Interviewer: One glutamate stands out at this site, sitting on a target strand and pairing with arginines from the binder's helix. The target is spermidine N(1)-acetyltransferase, and the binder is an 83-residue miniprotein.

Target sequence: MSQELKLRPLEREDLKFVHELNNNAHIMSYWFEEPYEAFVELQDLYDKHIHDQSERRFIVEKDNEMVGLVELVEIDYIHRRTEFQIIIDPNYQGYGYAAEATRLAMDYAFSVLNMHKIYLVVDKENEKAVHVYKKVGFMVEGELLDEFFVDGNYHNAIRMCMFQKQYFENK

Starting binder: MVLREEIQRFRGEKGDFALEFVRQDGDVFVFRVYFDGRVREVIFERIDGRFKAYNYEDLPEDVKYRLFKLARRQIRRAMGSNI

Co-folded model of the target and the binder:
Amino acid sequence: MSQELKLRPLEREDLKFVHELNNNAHIMSYWFEEPYEAFVELQDLYDKHIHDQSERRFIVEKDNEMVGLVELVEIDYIHRRTEFQIIIDPNYQGYGYAAEATRLAMDYAFSVLNMHKIYLVVDKENEKAVHVYKKVGFMVEGELLDEFFVDGNYHNAIRMCMFQKQYFENK
Amino acid sequence: MVLREEIQRFRGEKGDFALEFVRQDGDVFVFRVYFDGRVREVIFERIDGRFKAYNYEDLPEDVKYRLFKLARRQIRRAMGSNI
């Protein structure tokens, strides 16, 4: 029987997958210059992150396969808001996993972390991602000018958000 | 509606500091670090799919940690695949 998609907390043993996901999704190591050090950089960041309450990092899992990474970053417990980020392994894109993982992250942020607001930033021209986020209930709250440089051109970004009250009313 | 980035403020081990994402300009991400009564620019440059950072090495470890977290956030916004 097929298991439901789930989020599980990122663990140290998952860092090889995160490293490969970054490379496969053309998201390179951002911390150091040398290729052989990229995995060590992720381990070092993990060790520094284990006590950092401003982030929550999850592996997206389907049928015991790791298919992506979800992060809640910039968690602000005073103003009760956080930013959502997601990467789906290219080999697992097109199956609806991004939308489903986003809904699971929303549930965690609103129900467990008691956030008032979850937001994200996405390239305005990434029509597929924008469509997914609107379908799950995010609304546009603003636009960042010339935020991304893609293929020789600047793109605007849009910031989208959802509120806890809206989430629970539609749940 | 046009949004503006906010400066992030922290209490650090060696004194208070603030971090600001200034801009992306092509393969370059520019940050300002306000620390010890001074301001400096730290630049993250994309070279062959990797990032090299400049002008950060003598910052306190907790300042560097927060700076690299901010940089990761901004770079993932710019380069992440969501679908």

How do they meet?

Designer: Every structure and binding outcome here is computed, and none is measured. That glutamate is the target's Glu83, and its binder partners are Arg73 and Arg77. The binder's N-terminus runs alongside the target's Glu143, while its C-terminal tail reaches the target's Ala129, Val132 and Tyr133.

Interviewer: Is A78R+M79Y predicted to improve on the starting design?

Designer: No, it's roughly equal, so the start stays. In the binder's helix, Arg78 keeps alanine's contact with the target's Phe148 and adds Val150, while Tyr79 rests on the target's Ile27, which methionine only grazes. The binder's Met1 loses its backbone hydrogen bond, which may offset those gains.

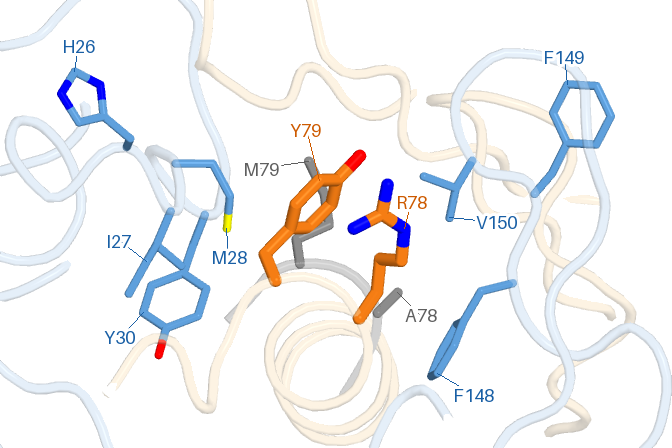
A78R+M79Y near the target's Ile27, Phe148 and Val150, with old side chains gray, new ones orange and target residues blue. In every panel, a dashed line is a polar contact in that particular model; the discussion ignores those that don't recur across predictions.

Interviewer: Is predicted binding preserved in Y65P+G80A?

Designer: No, it's reduced, and the model cannot place this mutant reliably. The binder's Tyr65 lies against the target's Lys48 and His49 and hydrogen-bonds to Asp52. Proline lacks that reach and may strain the helix, though replacing the tail's flexible Gly80 could also matter.

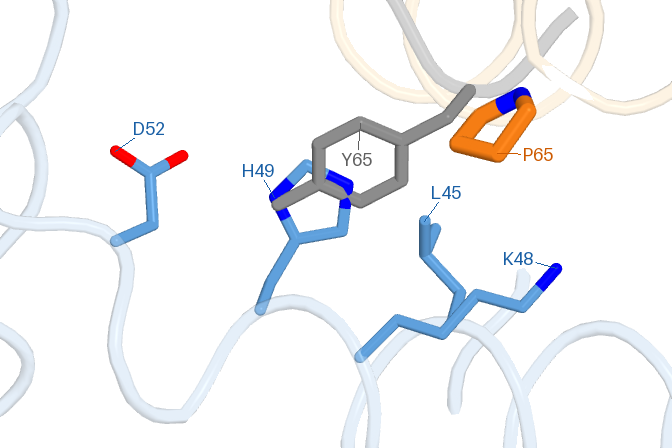
Y65P beside the target's Lys48, His49 and Asp52.

Interviewer: Is Q24A+R73H expected to bind worse?

Designer: Yes, worse, with no dependable pose. The binder's Arg73 forms a salt bridge with the target's Glu83 and a hydrogen bond with Tyr119. Histidine is shorter and mostly neutral, so probably replaces it poorly. The binder's Gln24, on a strand, only brushes the target near Phe148, but its loss may contribute.

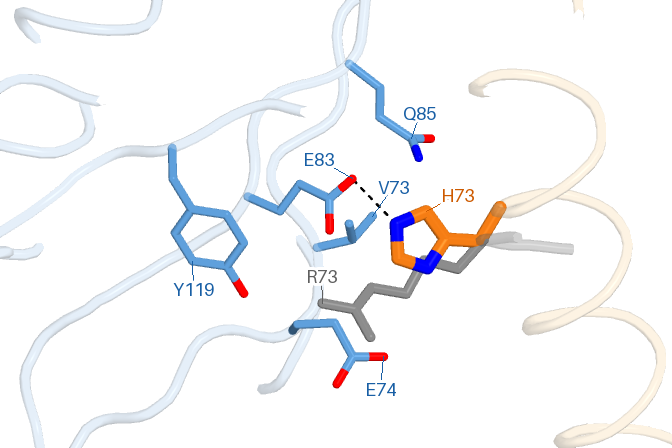
R73H among the target's Glu74, Glu83 and Tyr119.

Interviewer: Claim: E5I+R77K is a better predicted binder than the best design so far. Agree or disagree?

Designer: Disagree; it's modelled as worse, and its placement is uncertain. Isoleucine removes the binder's Glu5 from near the target's like-charged Glu147, which sounds helpful. Lysine keeps Arg77's charge, but may not both pair with the target's Glu83 and lie against Val121 and Phe148.

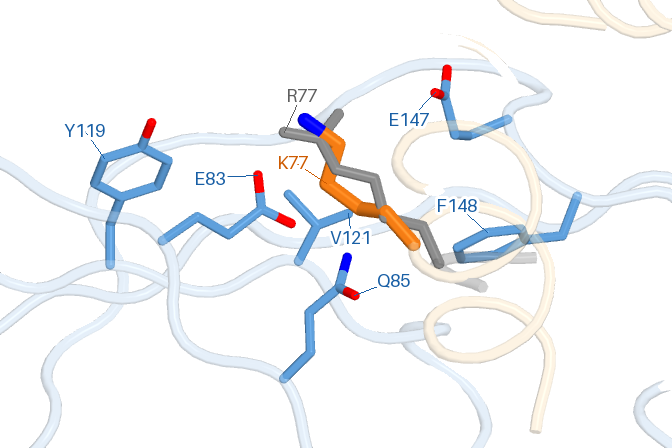
R77K laid onto the earlier design's pose, near the target's Glu83, Val121 and Phe148.

Interviewer: Is complex formation favoured or disfavoured by R66P+N82D?

Designer: Disfavoured in the prediction, which finds no reliable arrangement. The binder's Arg66 has little target contact, but proline there could disrupt the helix. Its Asn82 touches the target's Ile86 and hydrogen-bonds to Tyr133, and a charge may be costly in that setting.

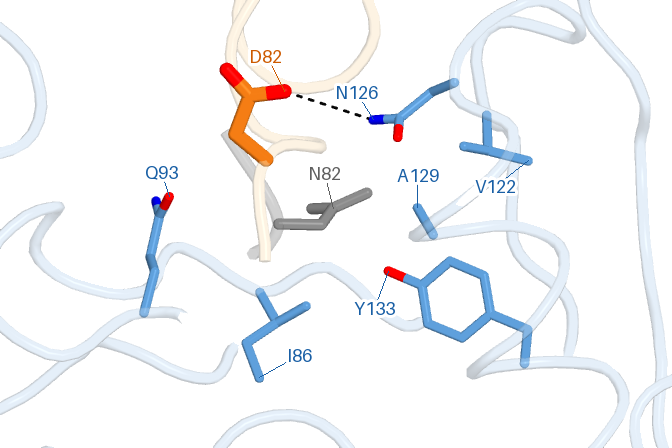
N82D near the target's Ile86 and Tyr133.

Interviewer: Assume G26L+Y65L is introduced. Is binding predicted to drop?

Designer: Yes, it's predicted to drop, and the pose is unresolved. Leucine suits a helix, but lacks the hydroxyl that the binder's Tyr65 offers the target's Asp52. The binder's Gly26, in a loop skimming the target's Phe149, may also need its flexibility.

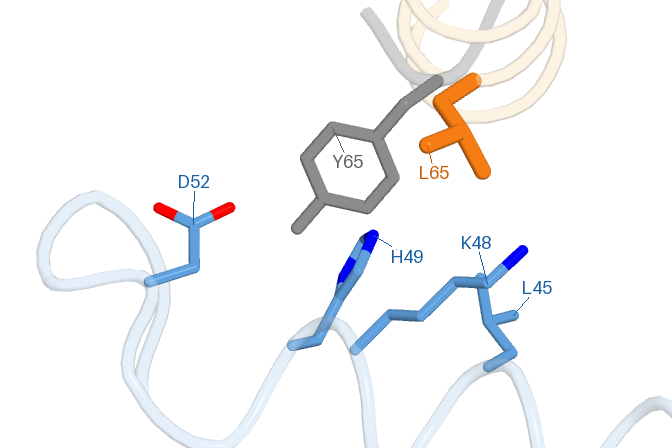
Y65L beside the target's Lys48, His49 and Asp52.

Interviewer: Is Q8M+F21L+A78V a predicted improvement?

Designer: No, a step backward, without a trustworthy pose. Methionine gives up the hydrogen bond from the binder's Gln8 to the target's Glu74. Valine, facing the target's Phe148, suits a helix less than alanine does, and leucine shrinks a binder strand residue that hardly meets the target. Any of them could be responsible.

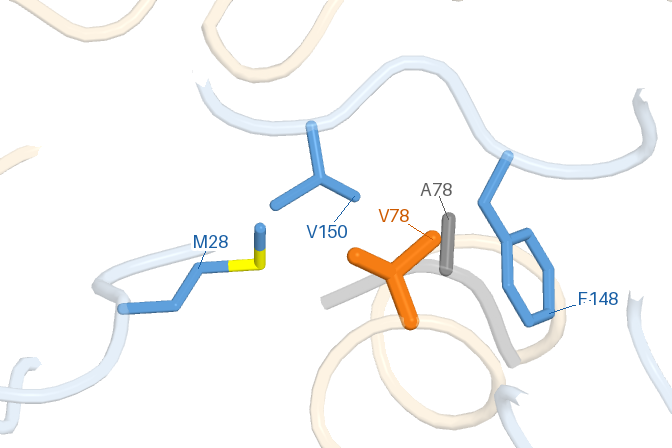
A78V near the target's Phe148 and Val150.

Interviewer: Does V2R+M79F+I83F preserve binding?

Designer: It's preserved and improved in the model, making this the best design so far. At the binder's tip, Ile83 touches the target's Ala129 and Val132. Phe83 also reaches Ile86, Ala98 and Tyr133, and its backbone bonds to Gly94 and Lys128. The binder's Phe79 settles on the target's Ile27, and Arg2 keeps valine's contact with Leu145. Better filling of a hydrophobic pocket is plausible, though the mutations share the credit.

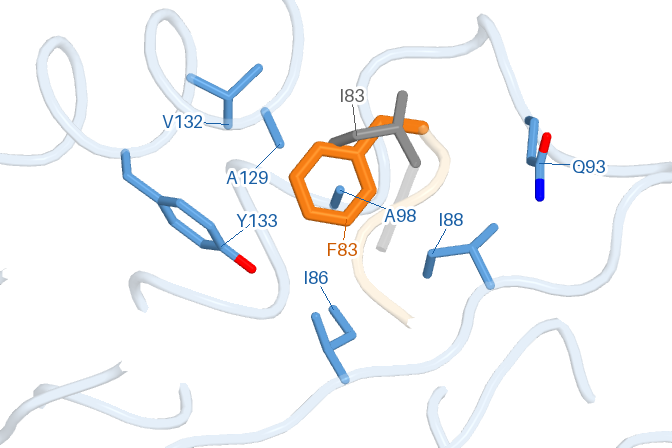
I83F among the target's Ile86, Ala98, Ala129, Val132 and Tyr133.

Interviewer: Will F51W+S81N bind worse, by prediction?

Designer: No, better, and both mutations carry forward. On a binder strand, Phe51 only skims the target loop from Met28 to Phe32, whereas the larger Trp51 presses on Ile27, Met28 and Phe32. In the tail, Asn81 keeps serine's hydrogen bonds to the target's Asn126 and Tyr133 and adds contact with Val122. Both seem to fill spare room.

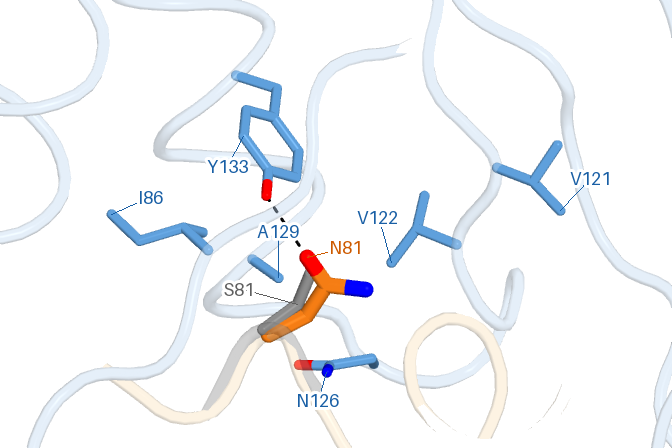
S81N near the target's Val122, Asn126 and Tyr133.

Interviewer: Claim: R2V+F21Y beats the best design so far. Agree or disagree?

Designer: Agree, it's predicted to bind far better, and we keep it. The binder's Arg2 has by now shifted to the target's Asp146. Restored Val2 returns to Leu145, and the binder's Met1 and Leu3 regain backbone hydrogen bonds with the target's Glu143. Valine favours extended backbones, which may help that pairing. Tyr21, like phenylalanine, scarcely reaches the target's Glu147, so contacts don't reveal its share.

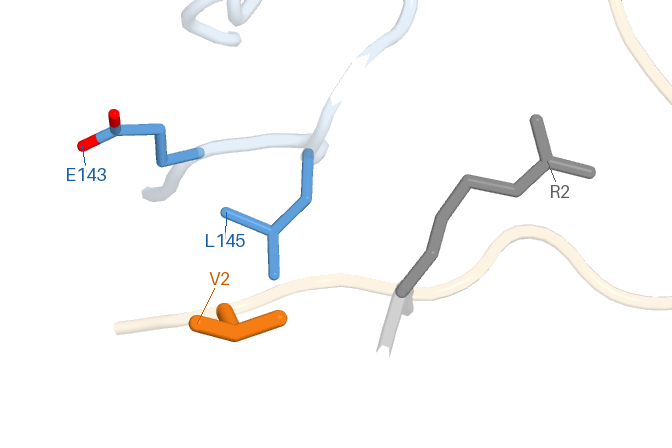
R2V near the target's Glu143 and Leu145, with the old binder laid onto the new pose.

Interviewer: Does Q74L+N81I favour or disfavour the complex?

Designer: It's strongly disfavoured in the model, with no credible pose. The binder's Asn81 now hydrogen-bonds to the target's Val121 backbone, Asn126 and Tyr133, and isoleucine's side chain cannot make such bonds. That seems the likelier cause, since the binder's helical Gln74 only grazes the target's Glu147.

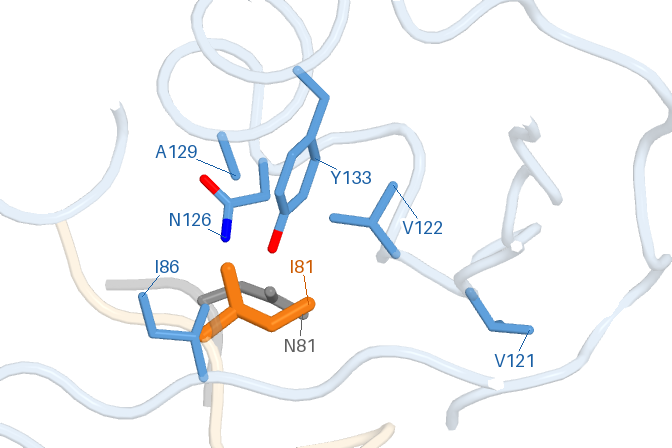
N81I near the target's Val121, Asn126 and Tyr133.

Interviewer: With Q24L+I75V, is binding predicted to drop?

Designer: Yes, it's predicted to drop. The binder's Gln24 now lies against the target's Phe148 and Phe149 and hydrogen-bonds to the Phe149 backbone and Tyr154. Leucine retains only the Phe148 contact. In the helix, Val75 touches the target's Ile27 and Met28 as isoleucine does, so the clearer loss is at position 24.

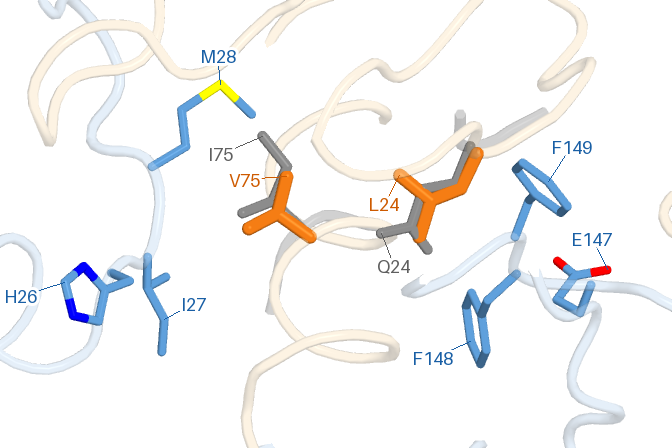
Q24L+I75V with the target's Ile27, Met28, Phe148 and Phe149.

Interviewer: Is Q24W+F83N a predicted improvement?

Designer: No, a large step backward, and the model cannot settle on a pose. Tryptophan replaces the binder's Gln24 amide with a bulky ring, while asparagine offers a small polar group to the hydrophobic pocket around the target's Ala98 and Val132. Either could hurt.

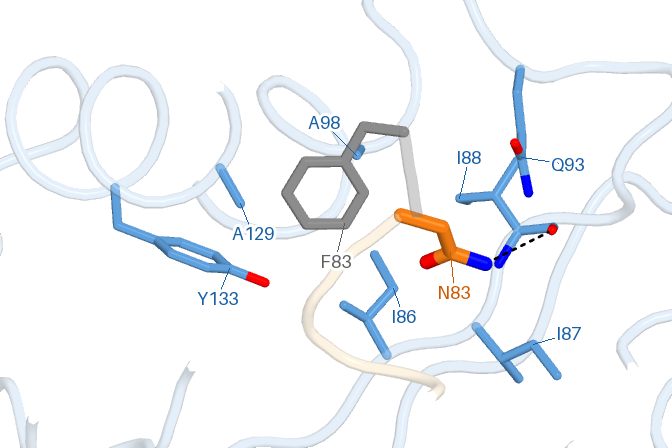
F83N among the target's Ile86, Ala98, Ala129 and Tyr133.

Interviewer: Is binding preserved in Q8K+F83T?

Designer: No, the prediction has it reduced. The binder's Lys8 turns a hydrogen bond with the target's Glu74 into a salt bridge. Thr83 keeps the backbone bond to the target's Gly94 but loses Ile86, Val132 and Tyr133. An underfilled pocket probably outweighs any benefit from the charge pair.

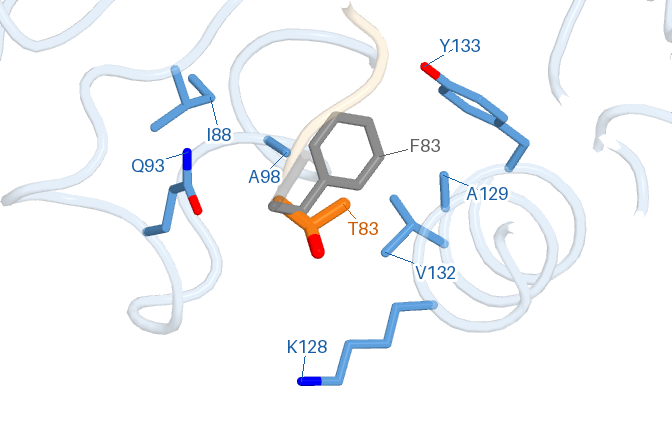
F83T near the target's Ala98, Ala129, Val132 and Tyr133.

Interviewer: Is W51F+F83I expected to bind worse?

Designer: Yes, far worse by prediction. Both restore starting residues. The binder's Trp51 now hydrogen-bonds to the backbone of the target's His26, which phenylalanine's ring cannot do. Ile83 still touches the pocket walls but loses the backbone bond to the target's Gly94, so being hydrophobic may not be enough.

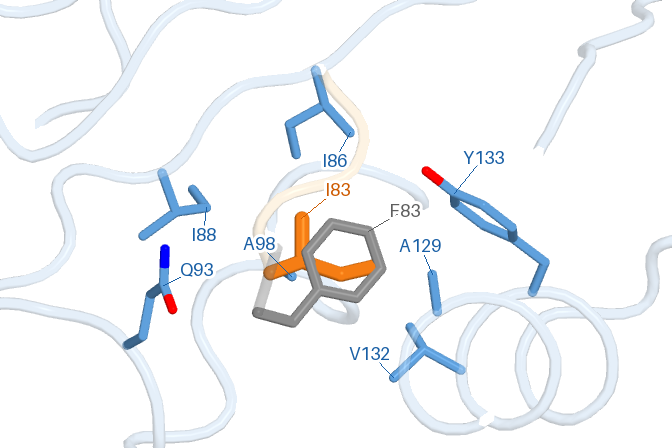
F83I among the target's Ile86, Ile88, Ala98, Val132 and Tyr133.

Interviewer: Claim: Q24R+W51M is the better binder. Agree or disagree?

Designer: Disagree; it's computed to bind far worse. The binder's Arg24 keeps glutamine's contacts with the target's Phe148 and Phe149 but loses the bond to Tyr154. Met51 touches the target's Ile27, giving up Met28 and the His26 bond. Contacts at the binder's N-terminus also fall away.

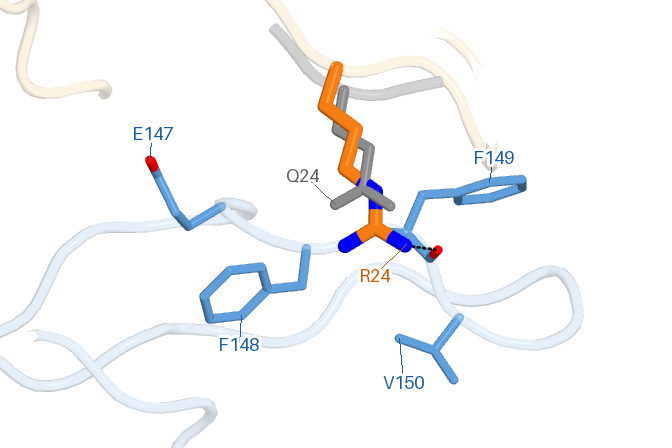
Q24R beside the target's Phe148 and Phe149.

Interviewer: Is complex formation favoured or disfavoured by Q24R+W51F?

Designer: Heavily disfavoured, the model says. The binder's Arg24 behaves as before, and Phe51 keeps the target's Met28 but lacks the His26 bond. The binder's Phe44, Arg46 and Ile75 also lose contacts with that target loop. Each replacement of Trp51 accompanies a large predicted loss, suggesting an anchor, although it never changes alone.

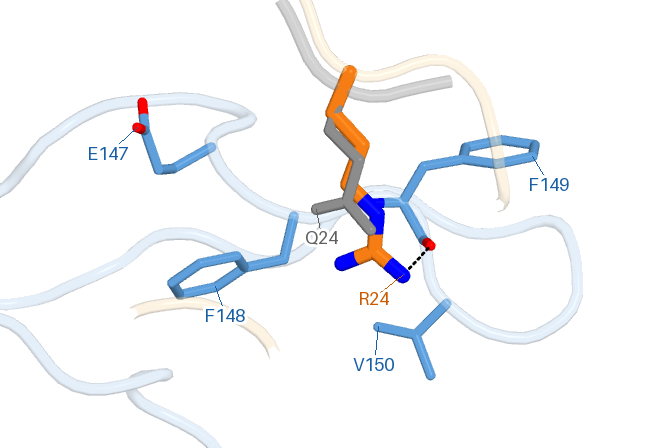
Q24R near the target's Glu147, Phe148 and Phe149.

Interviewer: Assume R32H+R76V is introduced. Is binding predicted to drop?

Designer: No, it's predicted to rise, and both mutations stay. The binder's Val76 keeps arginine's contacts with the target's Ile27 and Gln85 but surrenders the salt bridge to Glu71. Nearby, the binder's Arg72 gains hydrogen bonds to the target's Asn22 and Met28 backbone, so a smaller neighbour may give it room. Binder position 32, on a strand, has no lasting target contact with either side chain, leaving its role unexplained.

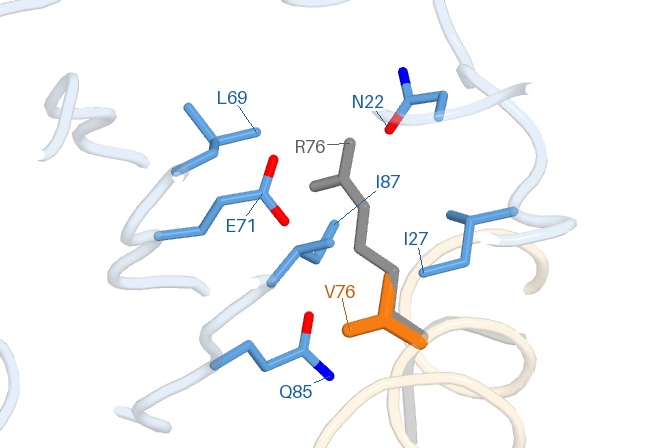
R76V among the target's Asn22, Ile27, Glu71 and Gln85.

Interviewer: Which design is best overall?

Designer: That last mutant, which is the start plus F21Y+R32H+F51W+R76V+M79F+S81N+I83F. It's predicted to bind far better than the start, with a confidently modelled interface.

Final binder: MVLREEIQRFRGEKGDFALEYVRQDGDVFVFHVYFDGRVREVIFERIDGRWKAYNYEDLPEDVKYRLFKLARRQIVRAFGNNF

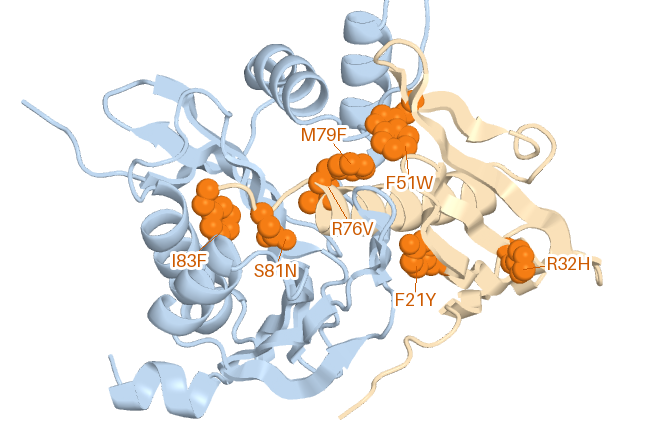
The whole final complex, with the target pale blue, the binder pale orange and side chains that differ from the start as orange spheres.

Interviewer: What does this target want from a binder?

Designer: The predictions favour aromatic anchors supported by well-placed hydrogen bonds. The binder's Phe83 fills the pocket at the target's Ile86, Ala98, Ala129, Val132 and Tyr133, with Asn81 making polar contacts alongside. The binder's Trp51 bonds to the target's His26 backbone, and its Ile75, Val76 and Phe79 gather around the target's Ile27.

Along the binder's helix, they favour Arg73 and Arg77 facing the target's Glu83, Tyr65 and Lys69 facing Asp52, and Arg72 pairing with Glu71. Elsewhere, they favour the binder's Val2 beside the backbone pairing with the target's Glu143, and its Gln24 against the target's Phe148 and Phe149.

On the binder, they argue against helix prolines, smaller or polar residues at 83, a hydrophobic residue at 81, and replacing Trp51 or Gln24. Because the mutations come in groups, each of these preferences is an inference.